# Reshaping a minibinder against RecX

The binder covers a mostly helical surface of the regulatory protein RecX from Pasteurellaceae, where aromatic and aliphatic side chains lie among lysines and arginines. It is a 94-residue minibinder that faces this surface with its second and third helices.

Target sequence: MSGKNWQSDRRFTENYLHYRSQKGYGLNRIKQELFQLKGISSEIVEDVLAEMDIDWFEIAHSVLRKKFPHYAQEQDFKMKQKIWRYMLSHGFQSEEFADLVGSGENEFY

Starting binder: QREREREEFVERIRAEVKGELQVLRELVRDFDGQAGVAVRSLEDIVEDRIEDFRANEDASPEDVREDVQEIMAFARRALLEVLEEEREARERRQ

A model of the two together, with the target as the first chain:
């Protein structure tokens, strides 16, 4: 494998991570897409991420605020399931949003 | 009426992508490597984005179209790089 191809894969990965994260997609979805489009392994993605400054928790929070503006006060179990399905299908890990969904106590200030 | 407009939008996006997918399939017909995988996967990626639009009543059609266009652009760039790599590898073997 040539160093040229390795650097091209890393540059492609960096650009794709930046674009897709800004569109509100989490890392699990982006990894799937990078593998499908260019055969880029999760190991390469993690190596590139180590040199980037992407806050997946903030992205997840931004998505919640935009798509489900009442997420913090939601009491309906059916709506909570909808939020969970949306966030997981968009590639976010449960750790990135679970504390924000349905938890009202820290958000009454 | 809004649901009809949203379904008409979906079909328009599919039509726009279909032609480009066919061209890409012809370009990779003689290649077995990552180029073929990328083209076969691209339709699935675009359909997943369309299904996200259909599942989200608040999704903006304009944002979806822009996202699909950017996915196609990234896929074209990835494909051209893979084809160049495969073409170079074939030349070295001859």
């Amino acid at each position: 494998m040539s160093g040229k191809n390795w650097q091209s894969d890393r540059r492609f990965t960096e650009n794709y991570l930046h674009y897709r994260s800004q569109k509100g997609y989490g890392l699990n979805r982006i990894k799937q897409e990078l593998f499908q489009l260019k055969g880029i392994s999760s190991e390469i993605v993690e190596d590139v991420l180590a040199e980037m400054d992407i806050d997946w928790f903030e992205i997840a929070h931004s998505v919640l605020r935009k798509k489900f503006p009442h997420y913090a006060q939601e009491q309906d179990f059916k709506m909570k399931q909808k939020i969970w399905r949306y966030m997981l299908s968009h590639g976010f890990q449960s750790e990135e949003f679970a504390d924000l969904v349905g938890s009202g106590e820290n958000e009454f200030y | 009426q809004r649901e009809r407009e949203r379904e008409e939008f979906v079909e328009r996006i599919r039509a726009e992508v279909k032609g480009e997918l066919q061209v890409l399939r012809e370009l990779v017909r003689d290649f077995d490597g990552q180029a073929g995988v990328a083209v076969r996967s691209l339709e699935d990626i675009v359909e997943d984005r369309i299904e996200d639009f259909r599942a989200n009543e608040d999704a903006s059609p304009e944002d979806v179209r822009e996202d699909v266009q950017e996915i196609m652009a990234f896929a074209r760039r990835a494909l051209l790089e893979v084809l160049e790599e495969e073409r170079e590898a074939r030349e070295r073997r001859q």

Every structure and binding outcome here is computed, and nothing has been measured. Each design is compared with its parent, the best design up to that point.

## A38L/E70D

The predicted binding call for A38L/E70D is a gain. On helix 2, leucine replaces alanine against target L37, offering more hydrophobic surface. On helix 3, E70 lay against target Y19. The shorter D70 keeps that contact, adds a backbone hydrogen bond to Y19 and forms a salt bridge with target K23.

The pose also shifts. Binder S41 and D48 gain hydrogen bonds to target Q36, while binder Q34 leaves target K38 and binder D67 loses its hydrogen bond to Y19. Neither mutation can be credited alone, and both go into the new parent.

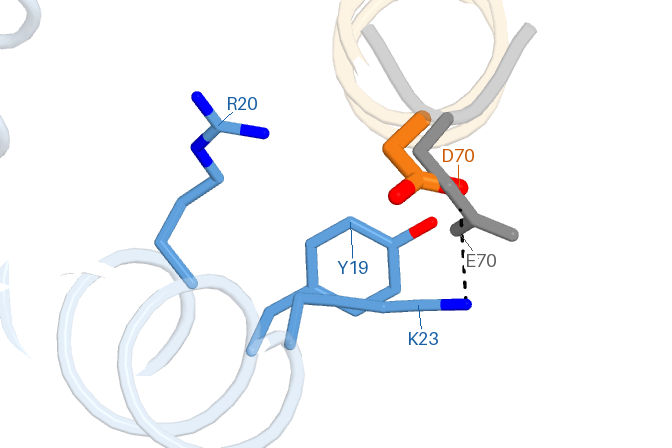
E70D near target Y19, R20 and K23, with the old binder laid onto the new pose; the old side chain is gray, the new one orange and target residues blue. Throughout, dashed lines are the polar contacts of just the one model drawn; the text counts only contacts that most of the models share.

## D70E/I71L

Next comes D70E/I71L, which is predicted to hurt binding badly. In the parent, D70 engages target Y19 and K23, and I71 rests against target R20. The variant has no reliable docked structure. Lengthening the acid or moving the hydrophobic branch could each upset the fit, but the pair cannot be separated.

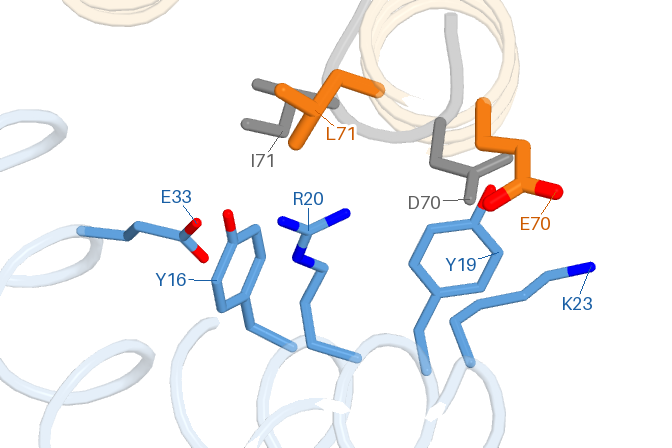
D70E/I71L with target Y16, Y19, R20, K23 and E33.

## D67S/D70A

For D67S/D70A, the computed consequence is a large loss. Binder D67 forms salt bridges with target R20 and R29, and D70 forms one with K23. With both acids gone, the binder cannot be placed with confidence, plausibly because this basic patch has lost its counter-charges.

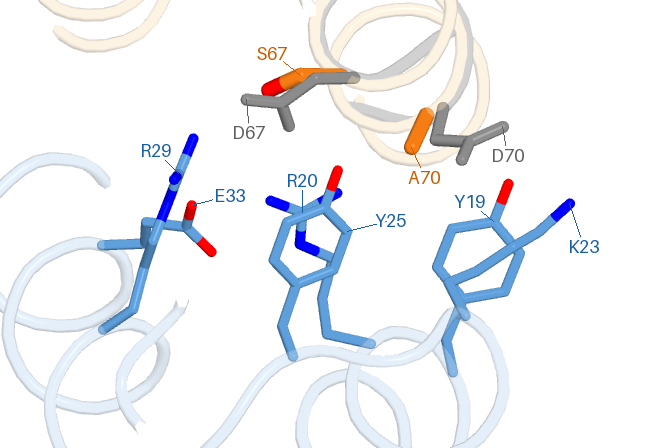
D67S/D70A laid onto the parent's pose, with target Y19, R20, K23, Y25, R29 and E33.

## R49N

The predicted call for R49N is a large loss. On helix 2, R49 sits close to target R20 and R29, which looks repulsive, but it also lies against R29 and forms a salt bridge with target E33. Short, neutral asparagine yields no dependable pose. The arginine's reach and pairing probably outweigh its like-charged neighbors.

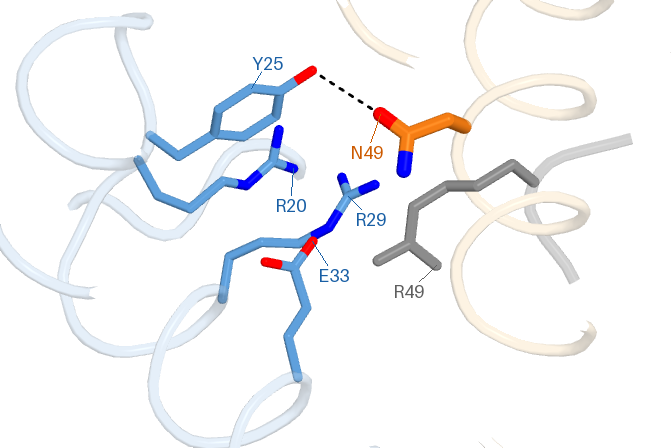
R49N with target R20, Y25, R29 and E33.

## D58R

Consider D58R, which is expected to hurt binding. The binder's loop residue D58 touches target K82. Arginine loses that contact and brings a positive charge close to target R85, so repulsion is the likely cost.

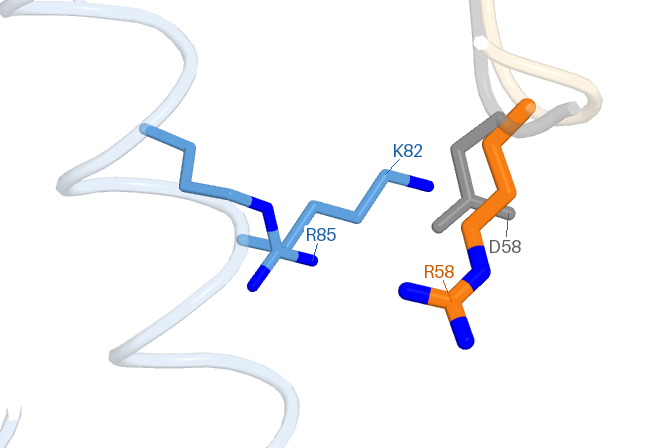
D58R beside target K82 and R85.

## E85M

E85M makes no appreciable difference to predicted binding. On helix 3, E85 forms a salt bridge with target R11, whereas methionine only grazes target N5. This ion pair appears dispensable, but the swap offers no advantage and the parent stays.

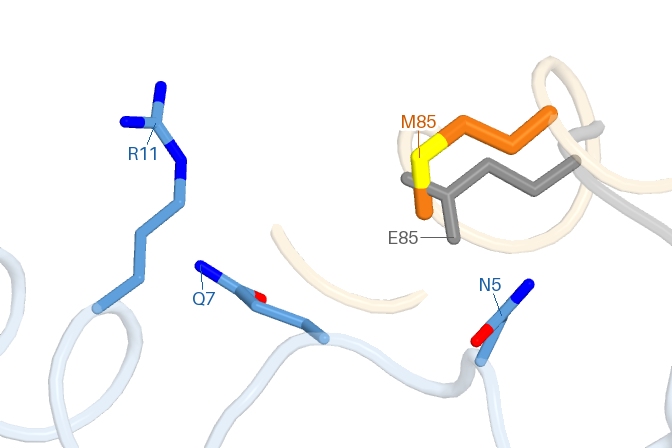
E85M with target N5, Q7 and R11.

## R77K

The computed call for R77K is no change. Neither side chain at this helix 3 position holds a lasting contact with RecX, and the charge is preserved. The parent keeps its arginine.

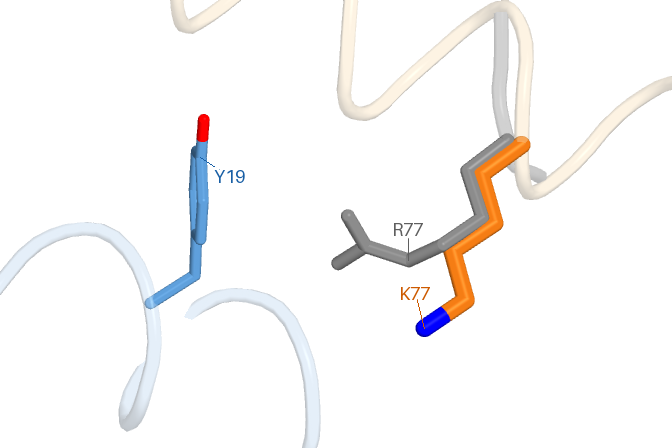
R77K with target Y19.

## F74Y

Turning to F74Y, the prediction is much weaker binding. On helix 3, F74 nestles among target F12, N15, Y16 and Y19. Tyrosine keeps these neighbors and adds a hydrogen bond to the backbone of Y16, so the contacts alone do not explain the loss. One possibility is that a hydroxyl costs more to fit into this aromatic site than its bond repays.

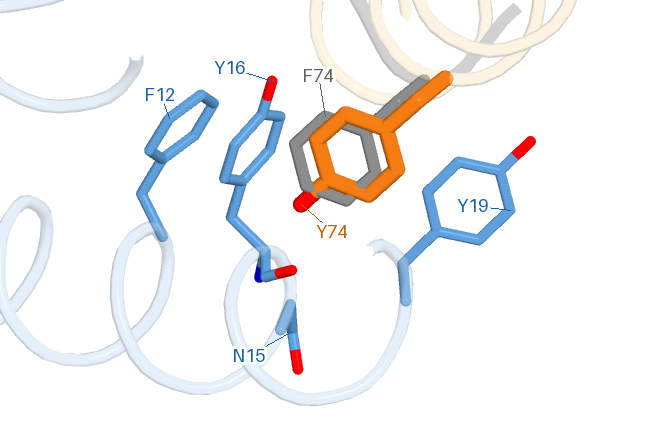
F74Y among target F12, N15, Y16 and Y19.

## D63K/I71L

The modelled effect of D63K/I71L is a large loss. Lysine reverses the charge of binder D63, which formed a salt bridge with target K67, and leucine reshapes the side chain against target R20. No trustworthy complex emerges. Repulsion from K67 is plausible, but I71L has now appeared in two poor designs and may share the blame.

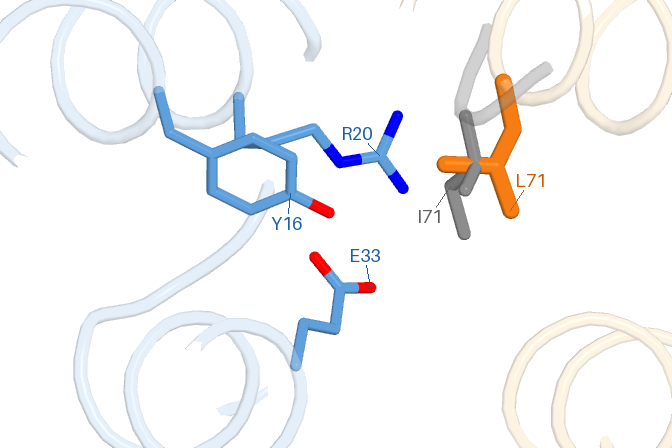
I71L with target Y16, R20 and E33.

## F74V

The predicted call for F74V is a large loss, and the binder's placement becomes uncertain. Valine is probably too small to span target F12, N15, Y16 and Y19 as the ring does. Together with F74Y, this suggests a site that is selective for both size and polarity.

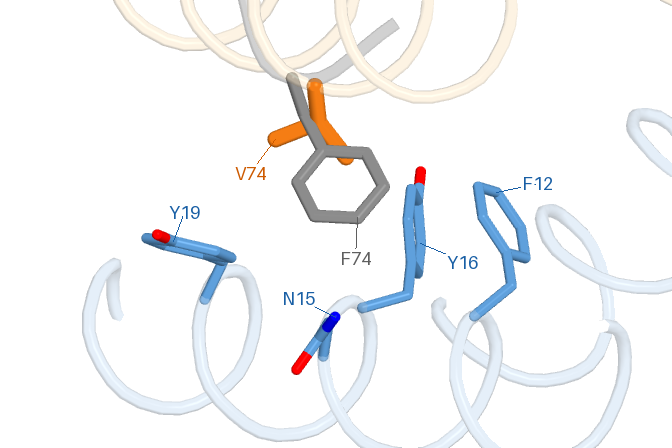
F74V among target F12, N15, Y16 and Y19.

## D63T/I71V

Now take D63T/I71V, which is expected to hurt binding severely. Threonine removes the charge that paired with target K67, and valine trims a carbon from the side chain against target R20. Again there is no reliable pose. The loss occurs without charge reversal or leucine, but which position matters more remains unresolved.

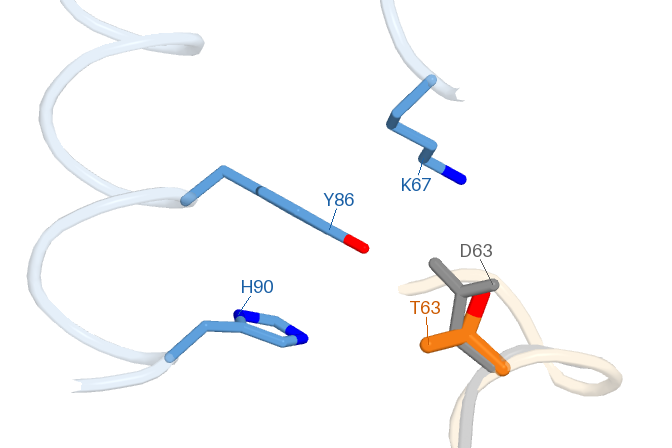
D63T laid onto the parent's pose, with target K67, Y86 and H90.

## E81Q

For complex formation, E81Q is predicted to be neutral. On helix 3, E81 forms a salt bridge with target R11, while glutamine makes no persistent contact. As with E85M, one acid near R11 seems expendable, perhaps because the other remains. The parent is unchanged.

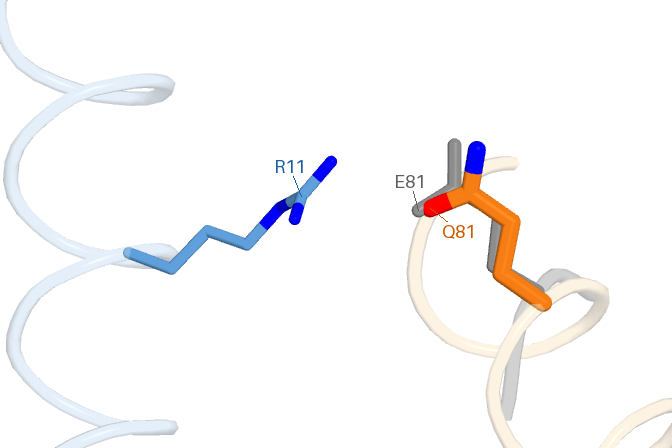
E81Q near target R11.

## L42K/E81R

The computed call for L42K/E81R is a large loss, with no well-supported pose. Lysine puts a charge where binder L42 brushed hydrophobic target L37, and arginine turns a partner of target R11 into a like charge. E81Q suggests that losing the salt bridge is not enough to explain this, leaving either new positive charge, or both, as suspects.

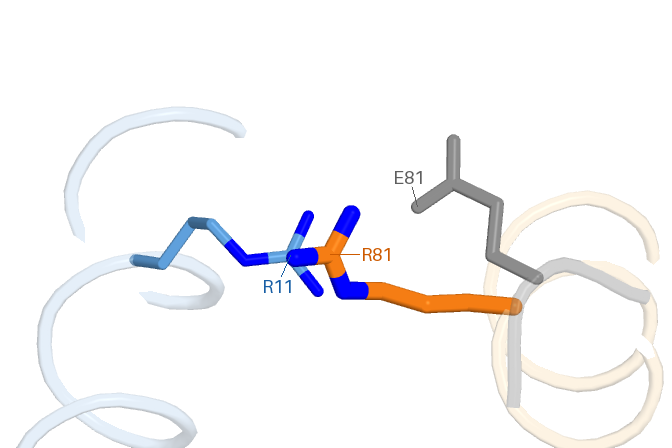
E81R laid onto the parent's pose, with target R11.

## D67S/E81Q

D67S/E81Q is expected to hurt binding. Serine trades the salt bridges of D67 for hydrogen bonds to the same target residues, R20 and R29, and loses contact with target Y25. Q81 again lets go of R11, while binder D63 gains a hydrogen bond to target Y86.

Since E81Q alone is neutral, D67S is the likely cause: a hydroxyl seems a poor substitute for a carboxylate between arginines. The larger loss with D67S/D70A hints that D70 contributes too.

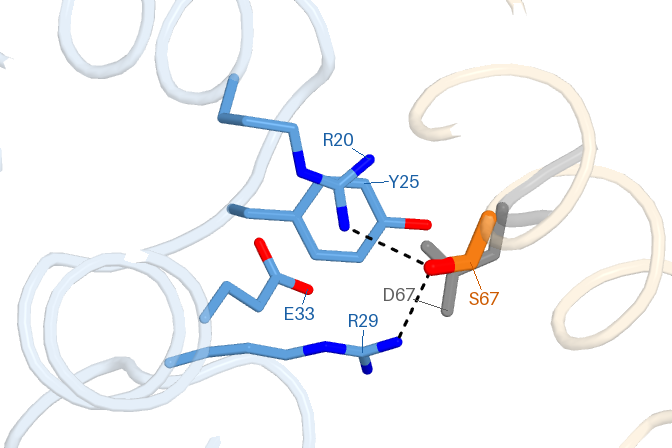
D67S with target R20, Y25, R29 and E33.

## S41N

The predicted consequence of S41N is a gain. On helix 2, serine donates a hydrogen bond to the backbone of target Q36 and touches L37. Asparagine still touches L37 but bonds to that residue's backbone instead. Its longer amide may reach the backbone with better geometry. N41 is carried into the new parent.

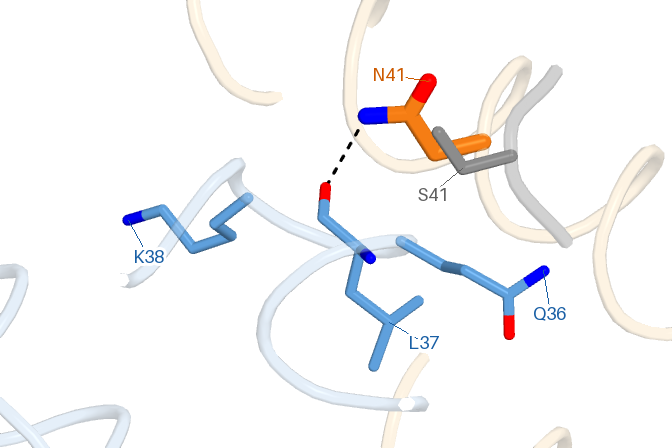
S41N with target Q36, L37 and K38.

## I45L

The binding call for I45L is a predicted gain. One helical turn from N41, isoleucine lies against target Q36 and L37. Leucine keeps both and also reaches target E33, although binder R49 no longer rests against target R29. Branching farther from the backbone appears to fit this spot better, and leucine generally suits helices. L45 joins the parent.

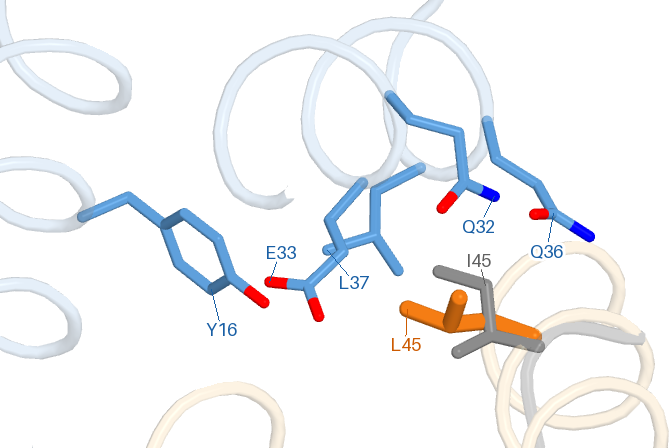
I45L with target Y16, Q32, E33, Q36 and L37.

## D44Q

Consider D44Q, which is expected to leave binding about the same. Both side chains at this helix 2 position only skim target Q36, so neither length nor charge has much to act on. D44 stays.

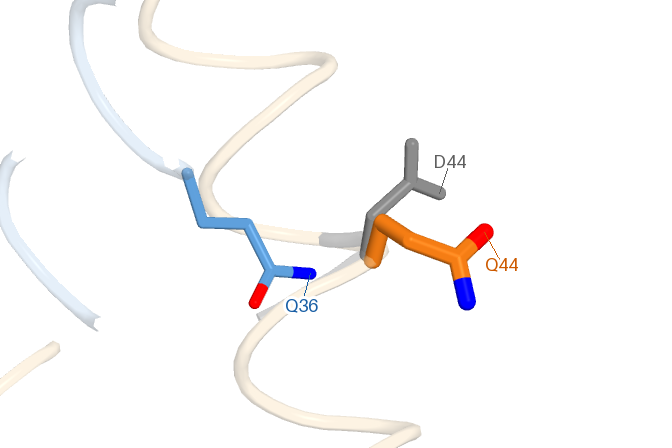
D44Q beside target Q36.

## L45F

The modelled effect of L45F is a large loss. Phenylalanine meets the same target residues as leucine: E33, Q36 and L37. Nearby, binder L42 loses L37, binder I71 picks up target Y16, and binder D67 trades its packing against target Y25 for a hydrogen bond. These rearrangements suggest that the ring is too bulky, and L45 stays.

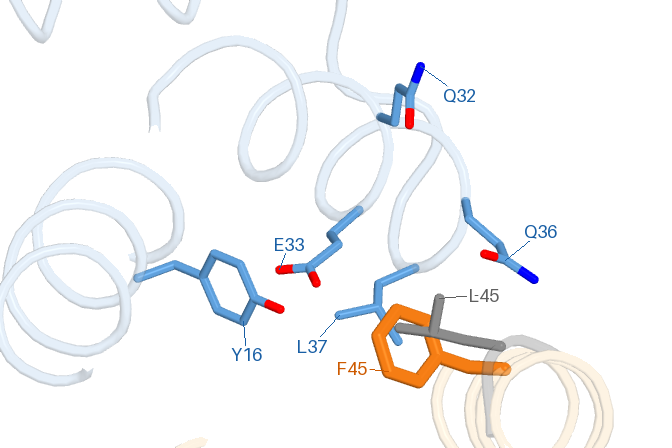
L45F with target Y16, Q32, E33, Q36 and L37.

## The best design

The best design carries A38L/S41N/I45L/E70D. It is predicted to bind far better than the starting binder, and its interface is modelled with confidence.

Final binder: QREREREEFVERIRAEVKGELQVLRELVRDFDGQAGVLVRNLEDLVEDRIEDFRANEDASPEDVREDVQDIMAFARRALLEVLEEEREARERRQ

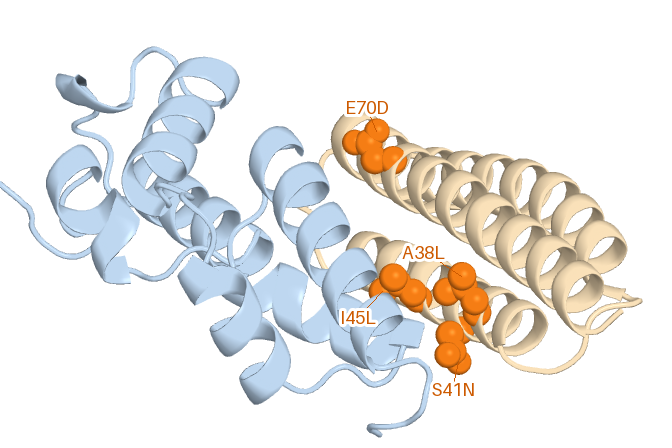
The final complex, with RecX pale blue, the binder pale orange and the side chains that differ from the start as orange spheres.

## What RecX wants from a binder

The predictions favor a phenylalanine at binder position 74, set among target F12, N15, Y16 and Y19. On helix 2, they favor leucines at 38, 42 and 45 around target L37, with N41 bonding to its backbone and D48 to Q36. Of these helix 2 residues, only N41 and L45 are supported by single mutations.

The target's basic residues are best met with acids: binder D67 for R20 and R29, D58 near K82 and R85, and probably D70 for K23 and D63 for K67. Binder I71 is worth keeping, though it never changes alone. So is R49, despite the positive charges around it. Positions 44, 77, 81 and 85 each tolerate a substitution without benefit.

The predictions argue against a smaller or more polar residue at 74, an aromatic ring at 45, neutralizing D67, and new positive charges facing the target's lysines and arginines. Across this surface, they reward side chains of the right size and charge more reliably than an added hydrogen bond or extra bulk.